# Tuning a helical minibinder against a methyltransferase domain

The starting design is an 88-residue minibinder that rests its second and third helices against a helix of the target, a methyltransferase type 11 domain-containing protein from Actinomycetes.

Target sequence: MKMLHVDEDELWRETLVGLSGEVVELGCRDGRTFPTYPAAVTGVHAFEPDPLLRHRARAVAAWTATPVWVRDDPVEALPLDTASIDGAVLHLLLSRCPDPAVVVAELARVVRTSGRLVILEHAGSDDPDALAAVRAGGFSVDTWRTHDPAGLRVVAGAIRAAR

Starting design: SPPLTPAERAAELAKALAQLKELKKQAKALYAKFKKEGDKDLADYAEELIIALQEEIDAIQGGSTLSVQFFRDAVADLKEVVDKLKAV

Here is the predicted structure of the unmutated complex.
Amino acid sequence: MKMLHVDEDELWRETLVGLSGEVVELGCRDGRTFPTYPAAVTGVHAFEPDPLLRHRARAVAAWTATPVWVRDDPVEALPLDTASIDGAVLHLLLSRCPDPAVVVAELARVVRTSGRLVILEHAGSDDPDALAAVRAGGFSVDTWRTHDPAGLRVVAGAIRAAR
Amino acid sequence: SPPLTPAERAAELAKALAQLKELKKQAKALYAKFKKEGDKDLADYAEELIIALQEEIDAIQGGSTLSVQFFRDAVADLKEVVDKLKAV
Repeated sequence: MKMLHVDEDELWRETLVGLSGEVVELGCRDGRTFPTYPAAVTGVHAFEPDPLLRHRARAVAAWTATPVWVRDDPVEALPLDTASIDGAVLHLLLSRCPDPAVVVAELARVVRTSGRLVILEHAGSDDPDALAAVRAGGFSVDTWRTHDPAGLRVVAGAIRAAR
Repeated sequence: SPPLTPAERAAELAKALAQLKELKKQAKALYAKFKKEGDKDLADYAEELIIALQEEIDAIQGGSTLSVQFFRDAVADLKEVVDKLKAV
């Protein structure tokens, strides 16, 4: 029997495998990604604007071996120092933001030069152009693929370029 | 700050429990309102809120070992959901 759907946990592990150190995740939703972070990740600062999803994420974080701090701060103004973050995850957030450029600018501020960004965003004709937004914010996109044909998802890796 | 004594922990959990029960009452009223208005999406969201509130009530009443801060954060998040639904 052929599977029609990819196991989400395995997809997340494959997508996140290159991350290490301190990570920021924007749009953590219900925290399904938290158990899939590789051992090299020393801590995750997770932000989710939807308070019901944020509540669910806190429950997952409580059981996750990787330290995860779920925050209620706005994604447009991260309480993190410039160039203090080794990796970032942009997770189905840009379609929920009135100005995606502001969010990407905050990512570019907090992520160190050569820091890695993992992108999981919608790429339908009516969705924000996440790849364009990330490039405009100073990231070089190096890989991408469409994951869910019915959902038109993009999974991409990017690197914070030198200023 | 110093760790909470068992009595202080019990008092803080009782406070959180009372807040969760009040939020659940409000969430049920919002659910009934959205059902009567025929707004399926808002009614479904209110139902998810009721489930989340009940889970936390059950956890406290069942002797959860999670921190007081976990339950304070839960109250704050779920109150924000209630407040957003009231503003619709």

All structures and binding effects described here are computed, and none has been measured.

From binder helix 2, Y45 hydrogen-bonds to target D50 and lies against target L52, E48 forms a salt bridge with target R56, and E56 hydrogen-bonds to target H55. From helix 3, the acidic D73, D77 and E80 pair with target R54 and R58. Binder F70 covers target R58 and A59, binder L78 meets target H55, and binder E80, V81 and K84 gather around target P51.

Each variant is built on, and compared with, the best design so far, called the incumbent.

## E48F

E48F ranks far lower than the starting design. The glutamate on helix 2 pairs with target R56, whereas phenylalanine is bulky and uncharged, and the variant cannot be placed reliably on the target. Losing the charge pair is a likely cause, perhaps made worse by the size of the ring.

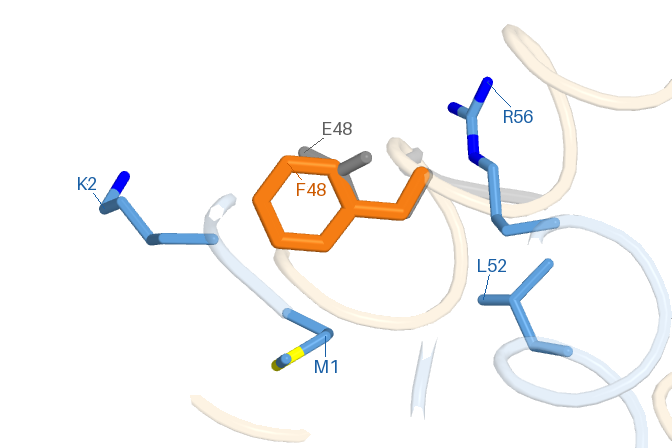
E48F near target L52 and R56, with the old side chain in gray, the new one in orange and target residues in blue. Dashes in these pictures mark polar contacts in a single prediction; the description keeps to bonds found in a majority of the models.

## Y45L

With Y45L, the design is predicted to bind more weakly. Leucine could still offer a nonpolar surface to target L52, but it lacks the tyrosine's reach and cannot hydrogen-bond to target D50. The binding mode becomes uncertain, which suggests that hydrophobicity alone is not enough at this helix 2 position.

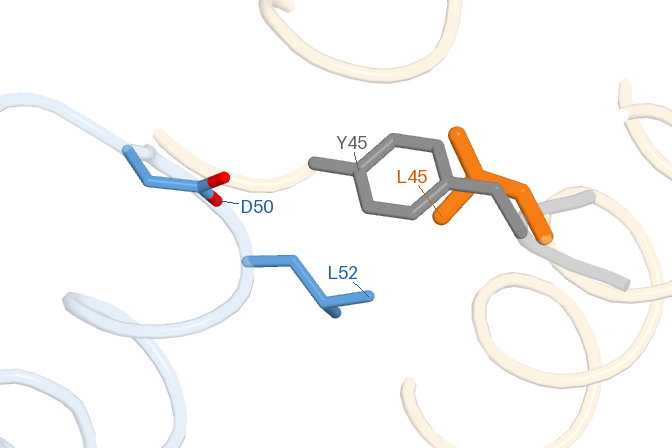
Y45L beside target D50 and L52.

## E48Q/A52S/E80W/V81Y

E48Q/A52S/E80W/V81Y ranks far lower. It removes the charges that pair with target R56 and R54, introduces large aromatics where helix 3 meets target P51, and puts a polar serine where binder A52 grazes target L52 and H55. No dependable complex emerges. Crowding and lost salt bridges are both plausible, but their effects cannot be separated.

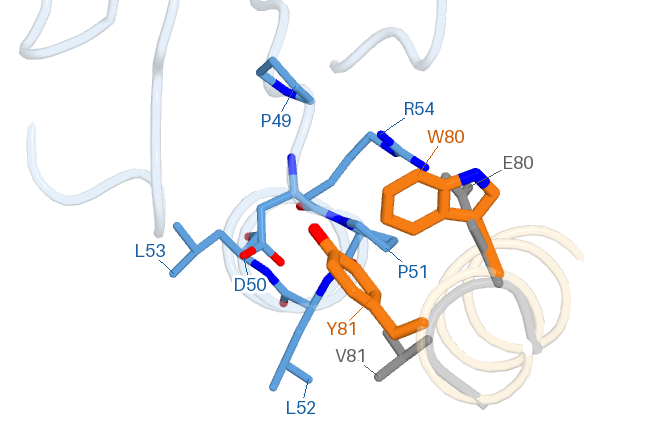
V81Y and E80W, overlaid on the incumbent's pose, near target P51, L52 and R54.

## Y45F

Y45F is predicted to bind far more weakly. The ring stays and only the hydroxyl goes, yet the binder no longer has a well-defined position. That points to the hydrogen bond with target D50 as important, consistent with Y45L. The contacts do not explain why phenylalanine fares worse than leucine.

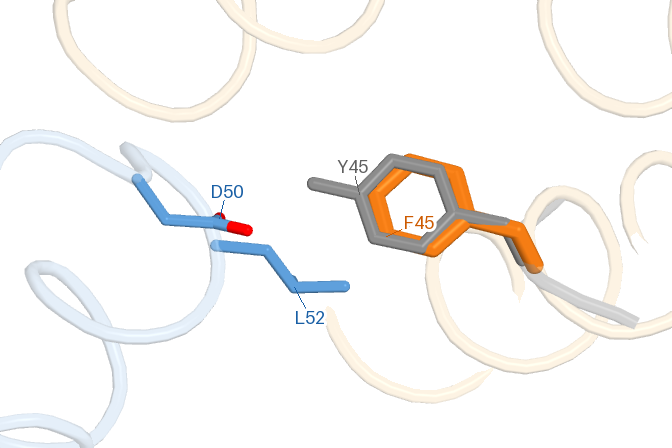
Y45F, placed on the incumbent's pose, with target D50 and L52.

## D73E/D77P/L78M/E80A

The variant D73E/D77P/L78M/E80A ranks far below the incumbent. All these changes lie on helix 3. Binder D77 and E80 give up the charges that engage target R54 and R58, while positions 73 and 78 present different shapes to target R58 and H55. Proline also tends to break helices, which may help explain why no clear docking is found.

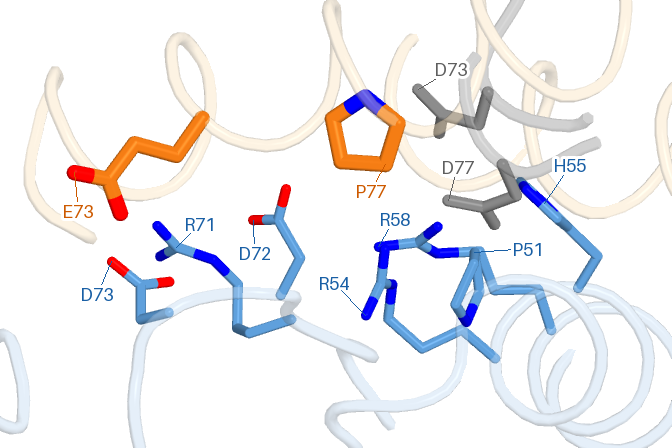
Binder changes D77P and D73E, with target R54, H55 and R58.

## Y45F/D77W/E80D

Combining Y45F/D77W/E80D gives a design that ranks far lower, and its placement is unreliable. Tryptophan replaces the acid bridging target R54 and R58, and aspartate shortens the reach of position 80 toward target R54. Since Y45F is very costly alone, this says little about the other changes.

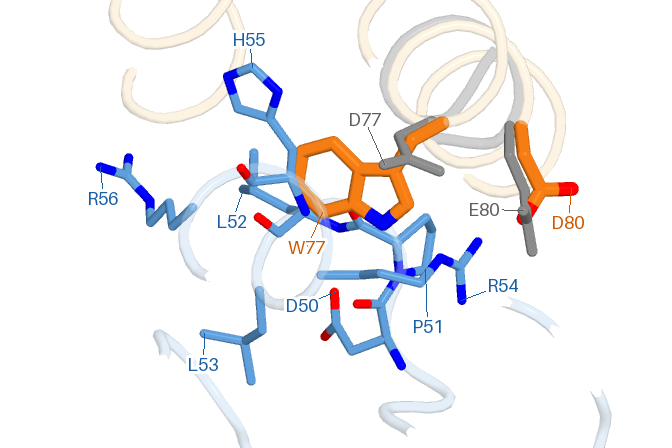
D77W and E80D, superimposed on the incumbent's pose, near target P51, R54 and H55.

## E48N

E48N ranks lower, so the starting design remains the incumbent. The shorter, neutral asparagine only brushes target L52 and R56, and the salt bridge is gone. Binder D77 also loses its contact with target H55. The penalty is milder than for phenylalanine, but both results suggest that the negative charge matters here.

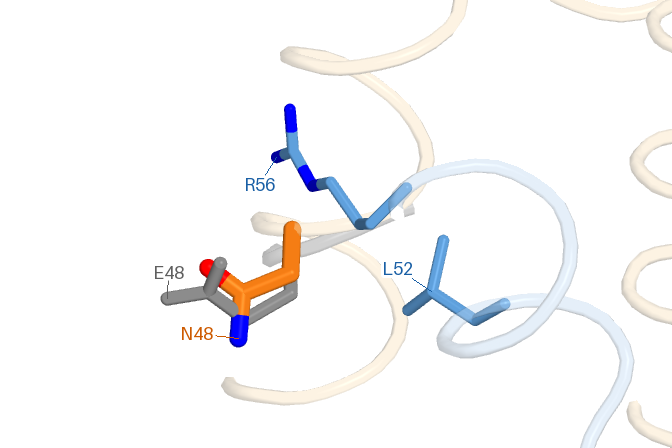
E48N alongside target L52 and R56.

## L20F/Q61E/G62Q/K84Q

L20F/Q61E/G62Q/K84Q is predicted to bind more tightly and becomes the incumbent. On helix 3, Q84 rests against target P51 as the lysine did. Binder position 20 on helix 1 and positions 61 and 62 on helix 2 make no lasting contact with the target, before or after. The contacts leave the gain unexplained. Replacing a glycine might steady helix 2, but no variant isolates that change.

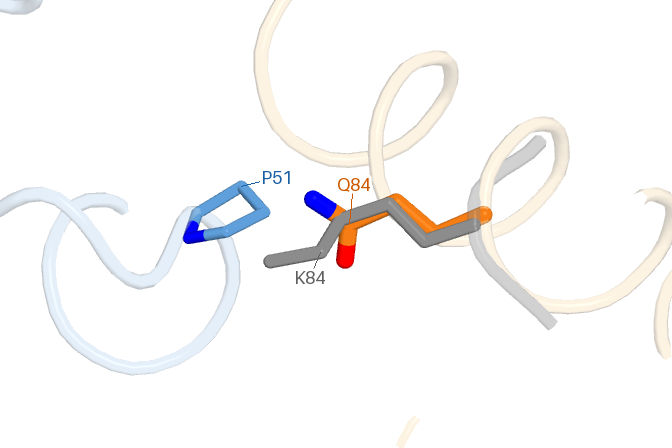
K84Q next to target P51.

## Y45D/L78F/E80H/V81T

Y45D/L78F/E80H/V81T ranks far lower than the new incumbent and yields no trustworthy arrangement. Aspartate at binder position 45 would face target D50 with a like charge. The other changes add bulk against target H55, remove an acid paired with target R54, and bring a hydroxyl to the nonpolar target P51 and L52. Any of these could contribute.

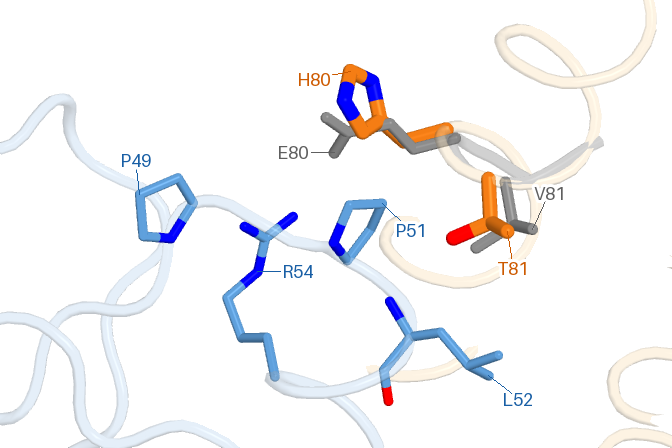
E80H and V81T, overlaid on the incumbent's pose, with target P51, L52 and R54.

## V81A

V81A is predicted to bind far more tightly and is carried forward. Valine on helix 3 touches target P51 and L52, while alanine touches only P51. This is a single change, so the gain belongs to it, even though a contact disappears. A reasonable inference is that space is tight beside the rigid proline ring, and a methyl group lets the helix seat more comfortably. Alanine also favors a helix more than the beta-branched valine does.

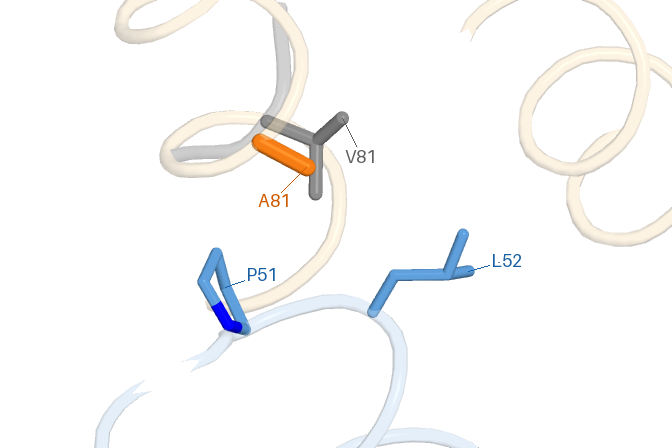
V81A beside target P51 and L52.

## Y45W/E48R/F70I

With Y45W/E48R/F70I, the design ranks far lower. Tryptophan lacks the hydroxyl that bonds to target D50, arginine sets a positive charge opposite target R56, and isoleucine removes the flat ring lying over target R58 and A59. The modelled complex is too uncertain to show new contacts, and no single change can be blamed.

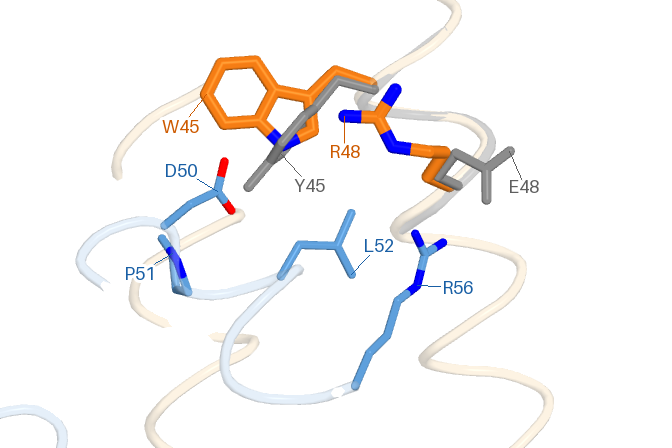
E48R and Y45W, placed on the incumbent's pose, near target D50, L52 and R56.

## A18P/L66K/V88Q

A18P/L66K/V88Q ranks higher and takes over as the incumbent. Binder position 18 is in helix 1, positions 66 and 88 are in loops, and none consistently touches the target in either design. The interface shifts elsewhere: binder Y45 now also presses against target D50, and binder F70 reaches target H55, while binder D77 loses its contact with that histidine. Trading nonpolar loop residues for polar ones may help indirectly, though the cause is unclear.

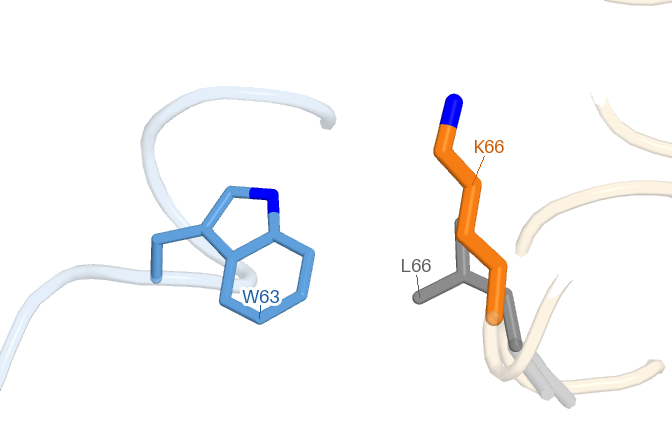
L66K shown with target W63.

## E37R/E61K/T65P/Q84K

E37R/E61K/T65P/Q84K ranks about level with the incumbent and is not kept. The restored lysine at binder position 84 forms a salt bridge with target D50, in place of the glutamine's contact with target P51. The other changes, in helix 1, helix 2 and a loop, have no persistent partner on the target. In this combination, a new charge pair brings no net predicted benefit.

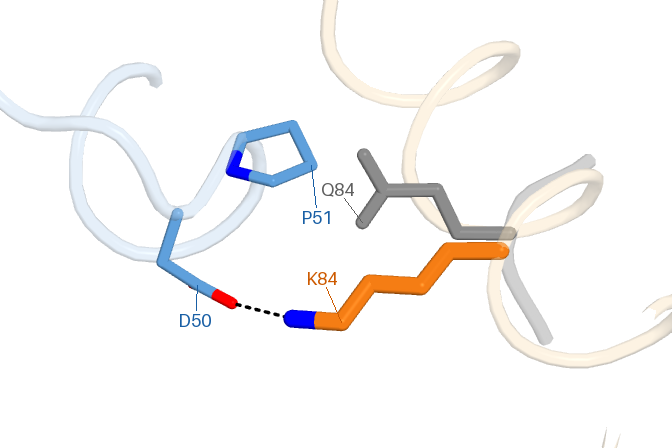
Q84K near target D50 and P51.

## L78D

L78D is predicted to bind far more weakly. Leucine on helix 3 supplies a nonpolar surface for the ring of target H55, and with aspartate there the binder finds no convincing position. Although nearby acids pair well with the target's arginines, this one probably puts a charge in a sheltered spot, and it may also destabilize the binder's own fold.

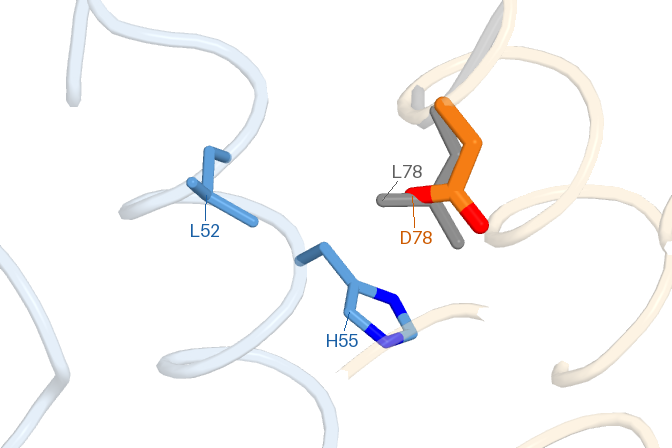
L78D, superimposed on the incumbent's pose, with target L52 and H55.

## P3K/A16L/A52L/D73F

P3K/A16L/A52L/D73F ranks lower and is set aside. The new leucine at binder position 52 fills in against target L52 and H55, and binder E48 and L49 also gain contact with target L52. Binder F73 still lies against target R58 but cannot keep the salt bridge. The changes at binder positions 3 and 16 make no stable target contact. The lost charge pair may outweigh the added packing, or the leucine may itself be too bulky.

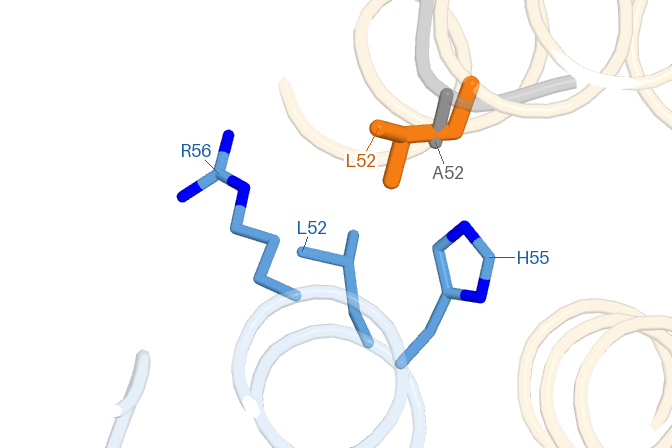
Binder change A52L among target L52, H55 and R56.

## The final design and what this target wants

The best design overall carries A18P/L20F/Q61E/G62Q/L66K/V81A/K84Q/V88Q. It is predicted to bind far more tightly than the start, and its interface is modelled with confidence.

Final design: SPPLTPAERAAELAKALPQFKELKKQAKALYAKFKKEGDKDLADYAEELIIALQEEIDAIEQGSTKSVQFFRDAVADLKEAVDQLKAQ

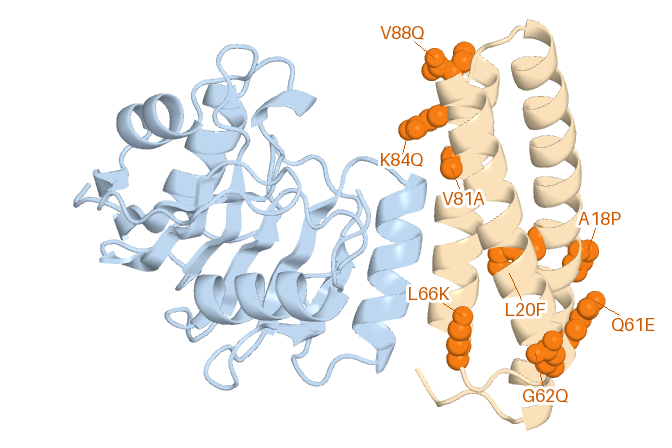
The whole final complex, with the target in pale blue, the binder in pale orange and side chains that differ from the start as orange spheres.

On binder helix 2, the predictions favor tyrosine at 45, with its hydroxyl on target D50 and its ring on target L52, and glutamate at 48 opposite target R56. On helix 3, they favor a nonpolar leucine at 78 against target H55 and a small alanine at 81 against target P51. Single changes support each of these preferences.

The predictions also favor keeping binder D73, D77 and E80 acidic opposite target R54 and R58, even though D77 ends up near the like-charged target D72, and keeping binder F70 over target H55, R58 and A59. That evidence is less direct, because these positions change only in combinations. Binder E56 hydrogen-bonds to target H55 but is never varied, and binder position 84 appears to accept glutamine or lysine.

The changes to avoid, by these predictions, are removing the binder's Y45 hydroxyl, neutralizing or reversing the acids that face the target's arginines, and putting an acid at position 78. Large residues beside target P51 and proline within binder helix 3 are also suspect. Extra contacts do not guarantee a higher rank: this surface appears to prefer matched charges, a well-placed hydrogen bond and room around its proline.